An antibody directed at this site on a bacterial DUF1810 domain-containing protein faced a problem of mixed chemistry. The surface was built largely from helices, with aliphatic side chains and a proline lying among acidic and basic residues. A binder had to cover the nonpolar parts while leaving the polar groups either paired or open to water. All structures and effects described here were computed, with predicted complexes judged at their interfaces, and none was measured.

Target sequence: MWYEKIYMVDYKLQRFLDAQQGVYNQALAEVKNGKKYSHWIWYIFPQLKGLGMSYNSQYYGICGKEEAEAYLAHPILGVRLREITTVFLQLKGKTAVDVFGGLDAMKVLSCMTLFNEVASDDLFQKVIDLYFQGRLDETTKKILNKY

Starting antibody Fv: VH: DVQLQESGPSLVKPSQTLSLTCSVTGDSITSEIWSWIRKFPGNRLEYMGFVYSKGIYFYNPSLKSRISITRDTSKNQYYLDLNSVTTEDTATYYCANVQGDYWGQGTLVTVSA VL: DIVLTQSPATLSVTPGNSVSLSCRASQSVSNYLHWYQQKSHESPRLLIKYASESLSGIPSRFSGSGSGTDFTLSINSVETEDFGMYFCQQVTTMLLTFGGGTKLEIK

This is the structural model for those sequences.
Amino acid sequence: MWYEKIYMVDYKLQRFLDAQQGVYNQALAEVKNGKKYSHWIWYIFPQLKGLGMSYNSQYYGICGKEEAEAYLAHPILGVRLREITTVFLQLKGKTAVDVFGGLDAMKVLSCMTLFNEVASDDLFQKVIDLYFQGRLDETTKKILNKY
Amino acid sequence: DVQLQESGPSLVKPSQTLSLTCSVTGDSITSEIWSWIRKFPGNRLEYMGFVYSKGIYFYNPSLKSRISITRDTSKNQYYLDLNSVTTEDTATYYCANVQGDYWGQGTLVTVSA
Amino acid sequence: DIVLTQSPATLSVTPGNSVSLSCRASQSVSNYLHWYQQKSHESPRLLIKYASESLSGIPSRFSGSGSGTDFTLSINSVETEDFGMYFCQQVTTMLLTFGGGTKLEIK
């Protein structure tokens, strides 16, 4: 039943709403000011499950294309992801490493690669082109192609 | 400036299908998630559902067997079809983006014999 | 379904006085609650998002507070253009539910 499927995805997405409550505005301000200082990367720039071994990488891992689609269609989560991605895209004179640090910059690339696969626009591709020379996260692509 | 405008019949007979169009100007329909909301006599608001690209949509469970929300990106329009209407479907119908920033003016639809 | 109960149903006020409108949720919605205004013959207008976040173009006399299940919209020094309906909306689920509304009218 499609209603049961949508309910289960919406229920899984609650973990992001919980994590972002009280944190999203801080994350947005840090990116807008050009430097991440706090620890929020997993639930602000979600990545595909299976890329990392930490508790957060597993708990906040996106399980596939259907969850990524539901995330972007979500009235709060999709809007937030597009907003913070747009703010990042508009920064001047910064590299992704300047903003996020080396490890978290690669998580941002993984996030952009994942959501570019399911997006209706080119926002995520623009970030990949500008900050990552058009180079995708190939591990994310490989895992997604198995679905 | 983003503008939304509802169009369609103002009077529909019971058992018929209510069909409404929302025309969007000032932005591409692909940049937002688009919804239908209705306001009953007595000022009760009901969220009917939304459509997102690639066949992703959500319908209010109270309407699920009767409602369809679709879009046409070439016309920059999205649509409401509500089947098998009764007098209880009499309401003002609004199109809006899911964030609630943009609303159409609303169109009153009366269901009457 | 998350039920939002607004009180009072009708609030009569003399312009210049301040008022508070209540919205209660049947379960926690954290801060994921919006407030709308709807004047006669107009579409809803977003006033406050995420319980307390102000919006550009909305007069500063409007403010929101609360979290979890209890929320308040406050209007300092009500003006004649403020009369109309006020709705809360929860946005934690795909089914975005509205409260029953509070009518603000001239005393």
């Amino acid at each position: 039943m499609w209603y049961e499927k949508i309910y289960m995805v919406d229920y899984k997405l609650q973990r992001f709403l919980d994590a972002q409550q009280g944190v999203y505005n801080q994350a947005l301000a840090e990116v807008k000011n050009g430097k991440k200082y706090s620890h929020w990367i997993w639930y602000i720039f979600p990545q595909l499950k299976g890329l990392g071994m930490s508790y957060n990488s597993q708990y906040y891992g996106i399980c596939g294309k259907e969850e990524a689609e539901a995330y972007l269609a979500h009235p709060i989560l999709g809007v937030r992801l597009r907003e913070i991605t747009t703010v990042f895209l508009q920064l001047k004179g910064k590299t992704a490493v300047d903003v996020f640090g080396g490890l978290d910059a690669m998580k941002v690339l993984s996030c952009m690669t994942l959501f570019n696969e399911v997006a209706s626009d080119d926002l995520f591709q623009k970030v990949i082109d500008l900050y990552f020379q058009g180079r995708l996260d190939e591990t994310t692509k490989k895992i997604l192609n198995k679905y | 400036d983003v503008q939304l405008q509802e169009s369609g019949p103002s009077l529909v007979k019971p058992s018929q299908t209510l069909s409404l169009t929302c025309s969007v100007t000032g932005d591409s329909i692909t940049s937002e998630i688009w919804s239908w909301i209705r306001k009953f006599p007595g000022n009760r608001l009901e969220y009917m559902g939304f459509v997102y690209s690639k066949g992703i949509y959500f319908y209010n469970p109270s309407l699920k067997s009767r409602i369809s929300i679709t879009r046409d990106t070439s016309k920059n329009q999205y649509y409401l079809d509500l089947n098998s209407v009764t007098t209880e479907d009499t309401a003002t119908y609004y199109c809006a983006n899911v964030q609630g920033d943009y609303w159409g003016q609303g169109t009153l639809v009366t269901v009457s014999a | 379904d998350i039920v939002l109960t607004q009180s009072p149903a009708t609030l009569s006020v003399t312009p210049g006085n301040s008022v508070s409108l209540s919205c209660r949720a049947s379960q926690s919605v954290s801060n994921y609650l919006h407030w709308y205004q709807q004047k006669s013959h107009e579409s809803p207008r977003l006033l406050i998002k995420y319980a307390s976040e102000s919006l550009s173009g909305i007069p500063s006399r409007f403010s929101g507070s609360g979290s979890g299940t209890d929320f308040t919209l406050s209007i300092n020094s009500v003006e004649t253009e403020d009369f109309g309906m006020y709705f809360c909306q929860q946005v934690t689920t795909m089914l975005l539910t509205f409260g029953g509304g509070t009518k603000l009218e001239i005393k």

The prefixes H: and L: mark the antibody's heavy and light chains, each numbered sequentially, and unprefixed residues belong to the target. Each step was made on the template, the best design up to that point, and compared with it.

## Step 1: H:Lys54

The edit H:p.Lys54Ser shortened a CDR-H2 residue that had no persistent contact with the target. The variant scored far below the template and was set aside. It could not be placed reliably on the target. Loss of the positive charge or a change in loop shape may have mattered, but the contacts offered no explanation.

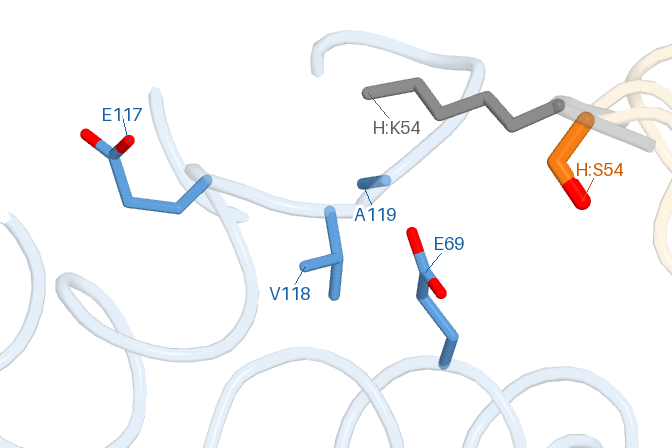
H:p.Lys54Ser is overlaid on the template's pose near Glu69, Glu117 and Val118, with the old side chain gray, the new one orange and target residues blue. Each close-up shows one of several predicted models, with close polar atoms joined by dashes; the text goes by what most predictions agree on, which may be fewer bonds.

## Step 2: H:Tyr59 and L:Tyr32

This step combined H:p.Tyr59Met with L:p.Tyr32Glu. H:Tyr59, in CDR-H2, made no lasting target contact. L:Tyr32, in CDR-L1, lay against Leu17, Ile76 and Arg80 and hydrogen-bonded to both Arg80 and the Leu17 backbone.

The pair was expected to reduce affinity, so the template stayed. No dependable binding geometry emerged. Glutamate could in principle pair with Arg80, but would replace the ring's nonpolar face poorly, although the two edits could not be judged separately.

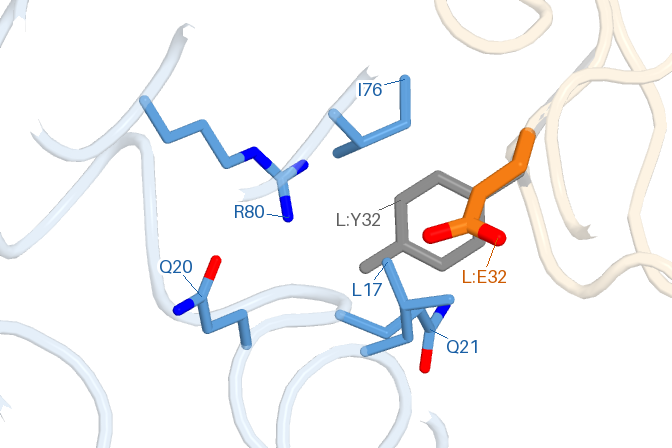
L:p.Tyr32Glu is superposed on the template's pose beside Leu17, Ile76 and Arg80.

## Step 3: L:Tyr32

A single edit, L:p.Tyr32Lys, replaced the same tyrosine that packed and hydrogen-bonded among Leu17, Ile76 and Arg80. The predicted effect was strongly negative, and the tyrosine was retained. The orientation of the complex became uncertain. A flexible lysine probably could not reproduce the ring's packing, and it may also have been repelled by Arg80.

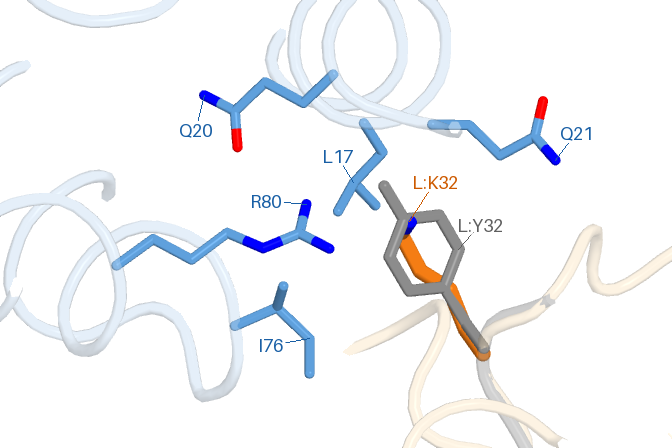
L:p.Tyr32Lys is laid over the template's pose among Leu17, Gln21, Ile76 and Arg80.

## Step 4: H:Ile56

In CDR-H2, H:p.Ile56Lys put a basic side chain where isoleucine had rested against Glu69. This variant ranked lower and was not kept. Its position on the target was poorly defined, so no salt bridge could be established. An exposed ion pair often gains little in water, and the branched hydrocarbon may have been the more useful neighbor.

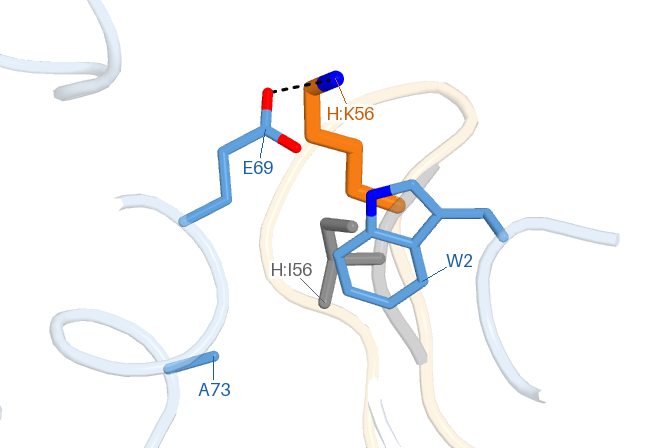
H:p.Ile56Lys is shown with Trp2, Glu69 and Ala73.

## Step 5: H:Ser53 and L:Tyr32

Here H:p.Ser53Asn changed a CDR-H2 residue that only grazed Ser120, while L:p.Tyr32Gly removed the side chain contacting Leu17, Ile76 and Arg80. Together they scored well below the template and were discarded. The prediction settled on no trustworthy arrangement. Glycine could supply neither the ring nor its hydroxyl, a likely cause given step 3, though the asparagine may have contributed.

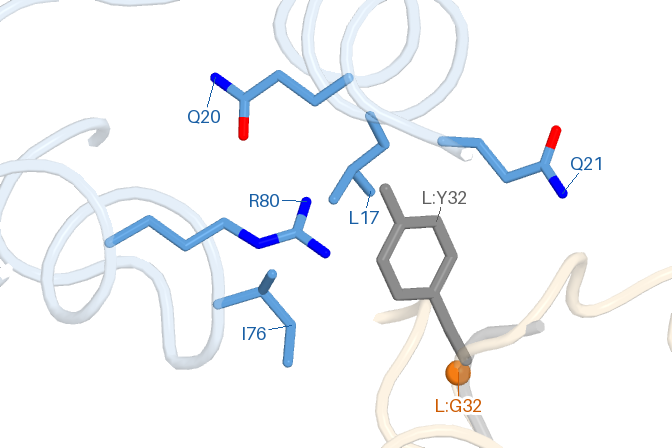
L:p.Tyr32Gly is overlaid on the template's pose next to Leu17, Ile76 and Arg80.

## Step 6: H:Lys54 and H:Gln99

The edit H:p.Lys54Gln neutralized the lysine that lacked a steady partner, and H:p.Gln99Tyr enlarged a CDR-H3 residue packed against Val79. A large loss of affinity was predicted, leaving the template unchanged. The complex had no well-supported pose. Tyrosine may have crowded Val79, but replacing H:Lys54 alone had already been costly, so neither edit could be singled out.

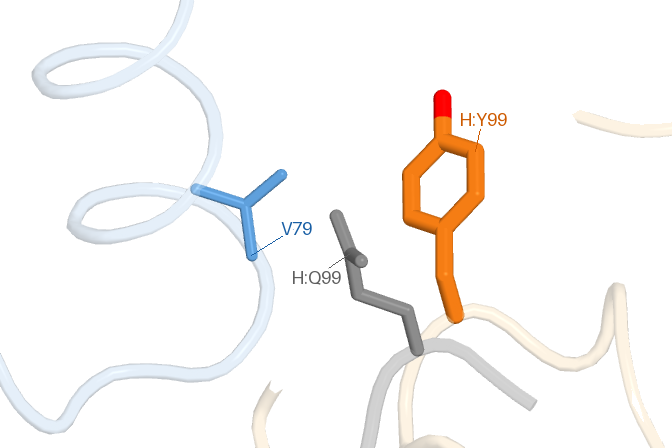
H:p.Gln99Tyr is shown beside Val79.

## Step 7: H:Tyr52

With H:p.Tyr52Gly, CDR-H2 gave up a ring that lay on Leu72 and Ala73. The design ranked much lower and was dropped. It could not be docked with confidence. Glycine presumably left this nonpolar patch uncovered and may have loosened the loop as well.

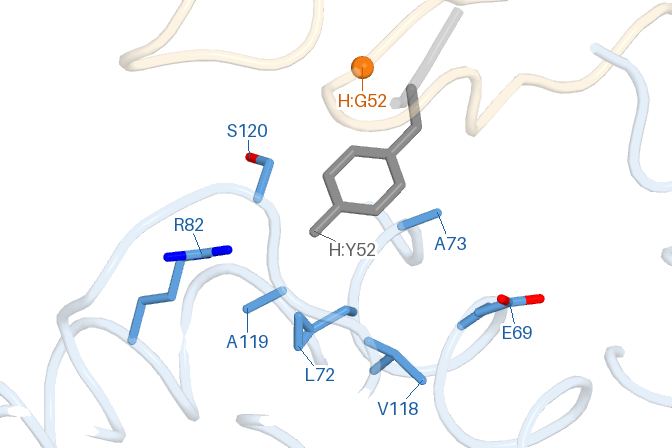
H:p.Tyr52Gly is shown with Leu72, Ala73, Arg82 and Ser120.

## Step 8: H:Ser31 and H:Glu32

Two adjacent CDR-H1 residues, neither in regular contact with the target, were changed by H:p.Ser31Arg and H:p.Glu32Gln. The pair was expected to enhance affinity, and this design became the template.

The backbone of H:Arg31 hydrogen-bonded to Arg82, although its side chain came near the like-charged Lys126. H:Gln32 still had no steady partner. Elsewhere, H:Tyr52 gained a hydrogen bond to the Ser120 backbone, and H:Pro61 took over from H:Lys64 against Tyr3. The benefit may have come from reseating the heavy chain, or from a more positive loop near Asp121, and could not be assigned to either edit.

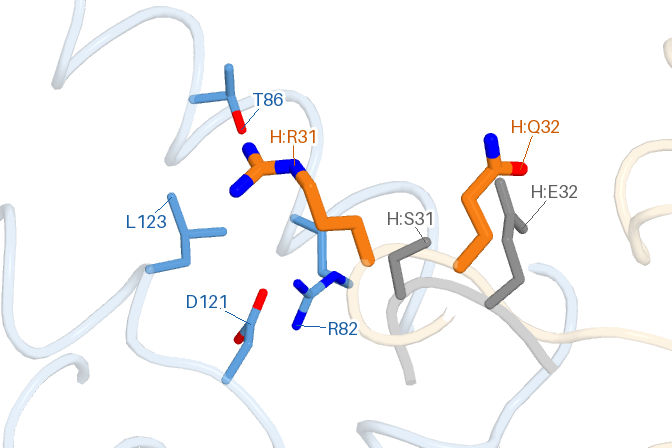
H:p.Ser31Arg and H:p.Glu32Gln are shown with Arg82, Thr86, Asp121 and Leu123.

## Step 9: L:Leu96

In CDR-L3, L:p.Leu96Val shortened a side chain that packed against Pro75. The predicted effect was negative, and leucine stayed. Valine made no consistent target contact, apparently being too short to reach the proline. H:Tyr52 gained packing with Arg82 and H:Ile56 with Trp2, while the backbone hydrogen bond from H:Arg31 to Arg82 disappeared.

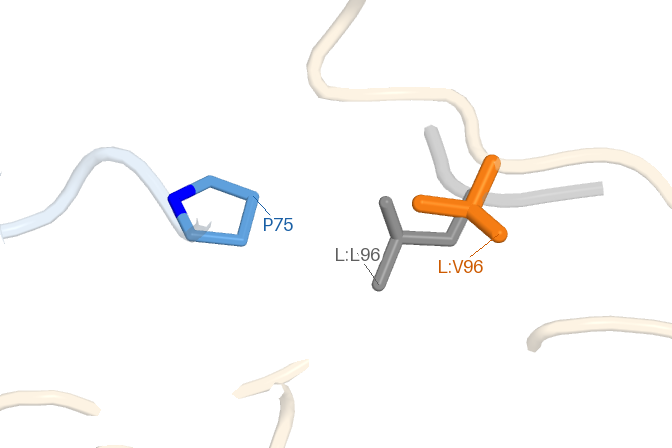
L:p.Leu96Val is shown beside Pro75.

## Step 10: H:Gln99

The edit H:p.Gln99Pro placed a cyclic residue at the CDR-H3 position that touched Val79. It scored below the template and was not carried forward. Proline only brushed Pro75 and no longer met Val79. H:Tyr52 gained contact with Arg82, but the H:Arg31 bond to Arg82 was lost, as was the packing of H:Phe50 on Pro75 and H:Pro61 on Tyr3. Proline's short reach and constrained backbone probably disturbed the fit beyond its own position.

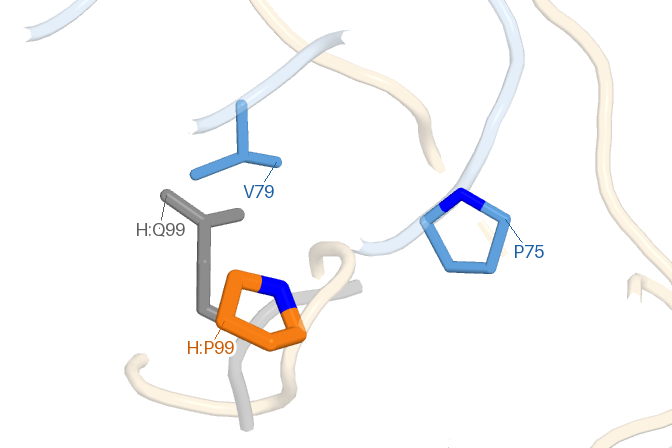
H:p.Gln99Pro is shown with Pro75 and Val79.

## Step 11: H:Ile33

In CDR-H1, H:p.Ile33Val removed one carbon from a side chain resting on Ala73. The variant ranked far higher and became the new template, retaining the edits of step 8.

Valine still packed against Ala73, and the backbone hydrogen bond between H:Arg31 and Arg82 was lost, suggesting that this bond was dispensable. The smaller side chain may have let the heavy chain sit more comfortably against the helix, but the contacts alone did not account for so large a gain.

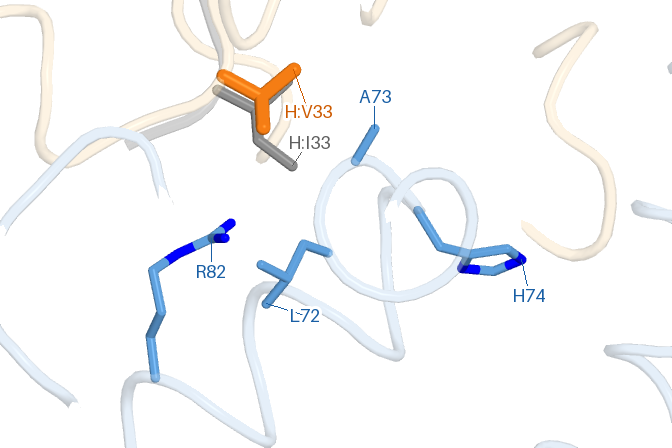
H:p.Ile33Val is shown with Leu72, Ala73, His74 and Arg82.

## Step 12: L:Val91

The edit L:p.Val91Phe introduced an aromatic ring where a CDR-L3 valine met Ile76. It was expected to reduce affinity sharply, and valine was kept. No credible pose was obtained. Ile76 was also contacted by L:Tyr32 and L:Tyr50, so there was probably little room for another ring.

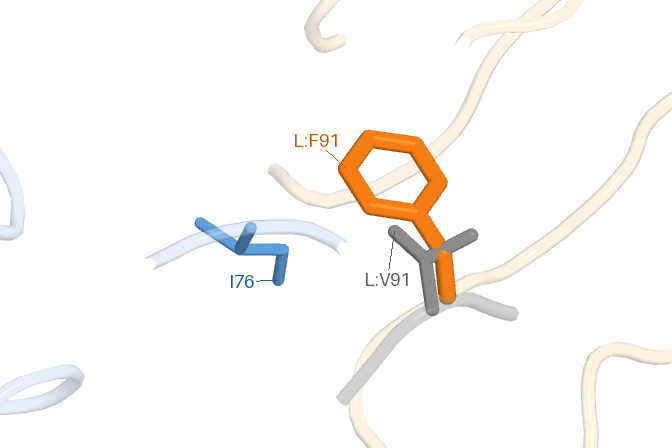
L:p.Val91Phe is shown beside Ile76.

## Step 13: H:Ile56 and H:Tyr59

Within CDR-H2, H:p.Ile56Glu replaced the residue lying against Glu69, and H:p.Tyr59Trp enlarged one with no stable target contact. The combination scored far below the template and was set aside. Its placement was unresolved. Repulsion from Glu69 was plausible, but since lysine had also ranked lower at this position, lost nonpolar packing may have been the common factor. The tryptophan's share was unknown.

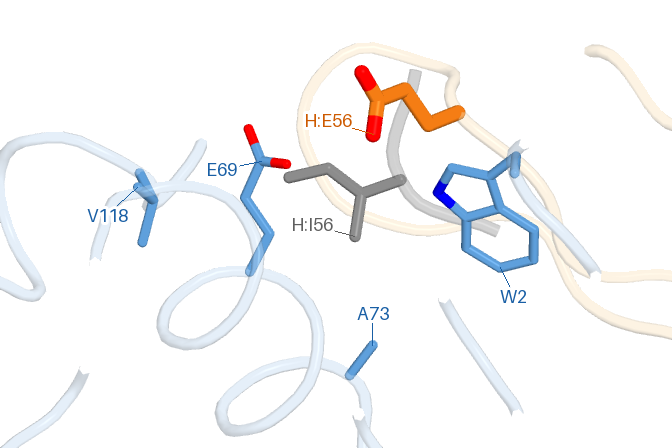
H:p.Ile56Glu is shown with Trp2, Glu69, Ala73 and Val118.

## Step 14: H:Tyr52 and L:Val91

This step paired H:p.Tyr52His with L:p.Val91Leu. In the template, the tyrosine spanned Leu72, Ala73, Ala119 and Ser120 and hydrogen-bonded to the Ser120 backbone, while the valine touched Ile76. The predicted effect was large and negative, and neither edit was adopted.

Histidine still packed on Leu72 and Ala73 and bonded to the Leu72 backbone, but no longer reached Ala119 or Ser120. Leucine kept the Ile76 contact, and H:Gln99 gained a hydrogen bond to the Pro75 backbone. However, H:Thr30 lost its bond to Ser120, H:Arg31 left Asp121, and H:Phe50 left Ala73. Withdrawal from the Ala119–Asp121 loop probably outweighed the new bonds, whether the shorter ring, the bulkier leucine or both caused it.

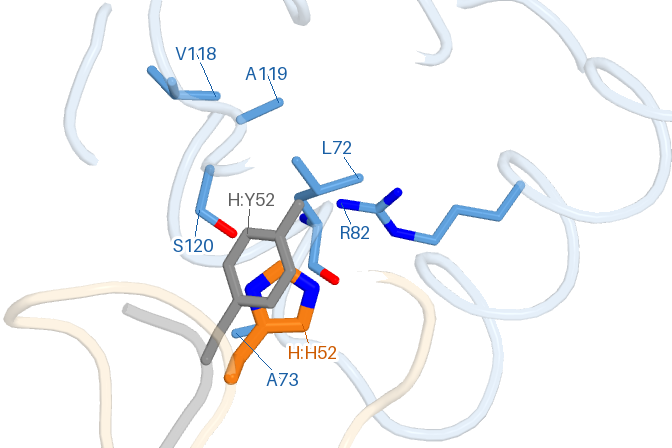
H:p.Tyr52His is shown with Leu72, Ala73, Ala119 and Ser120.

## What the predictions favored

The best design was the template from step 11, carrying H:p.Ser31Arg, H:p.Glu32Gln and H:p.Ile33Val. It ranked far above the starting antibody, with moderate confidence in its modelled interface.

Final sequence: VH: DVQLQESGPSLVKPSQTLSLTCSVTGDSITRQVWSWIRKFPGNRLEYMGFVYSKGIYFYNPSLKSRISITRDTSKNQYYLDLNSVTTEDTATYYCANVQGDYWGQGTLVTVSA VL: DIVLTQSPATLSVTPGNSVSLSCRASQSVSNYLHWYQQKSHESPRLLIKYASESLSGIPSRFSGSGSGTDFTLSINSVETEDFGMYFCQQVTTMLLTFGGGTKLEIK

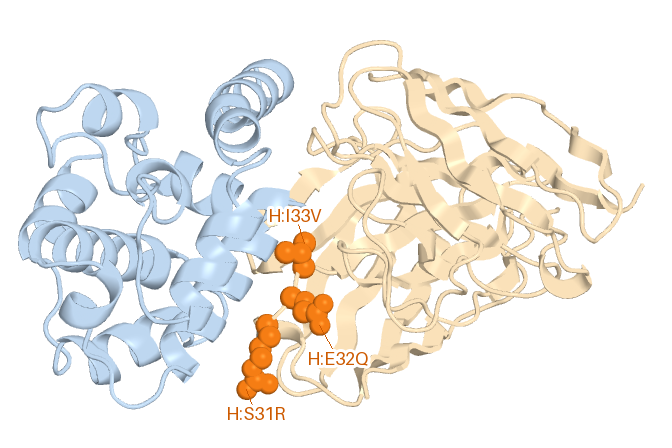
The final complex is shown with the target pale blue, the binder pale orange and the side chains that differ from the start as orange spheres.

The predictions favored nonpolar side chains of closely matched size over the target's Leu72–Val79 stretch. Valine at H:33 suited Ala73, leucine at L:96 reached Pro75, and valine at L:91 fitted against Ile76. Glutamine at H:99 maintained contact with Val79, and isoleucine at H:56 was preferred beside Glu69.

Tyrosines at H:52 and L:32 combined packing with hydrogen bonding, the first linking Leu72 and Ala73 to Ser120, and the second joining Leu17, Ile76 and Arg80. Arginine at H:31 and glutamine at H:32 were favored as a pair, with the arginine ending up against Asp121. Further hydrogen bonds ran from the H:Thr30 backbone and H:Arg71 to Ser120, L:Ser30 to Gln21, L:Glu53 to Asn25 and the L:Met94 backbone to Asp10, though these positions were never varied.

The predictions argued against replacing either tyrosine, introducing charge at H:56, adding bulk at L:91, shortening L:96 or putting proline at H:99. They also favored keeping H:Lys54, despite its lack of a steady partner on the target.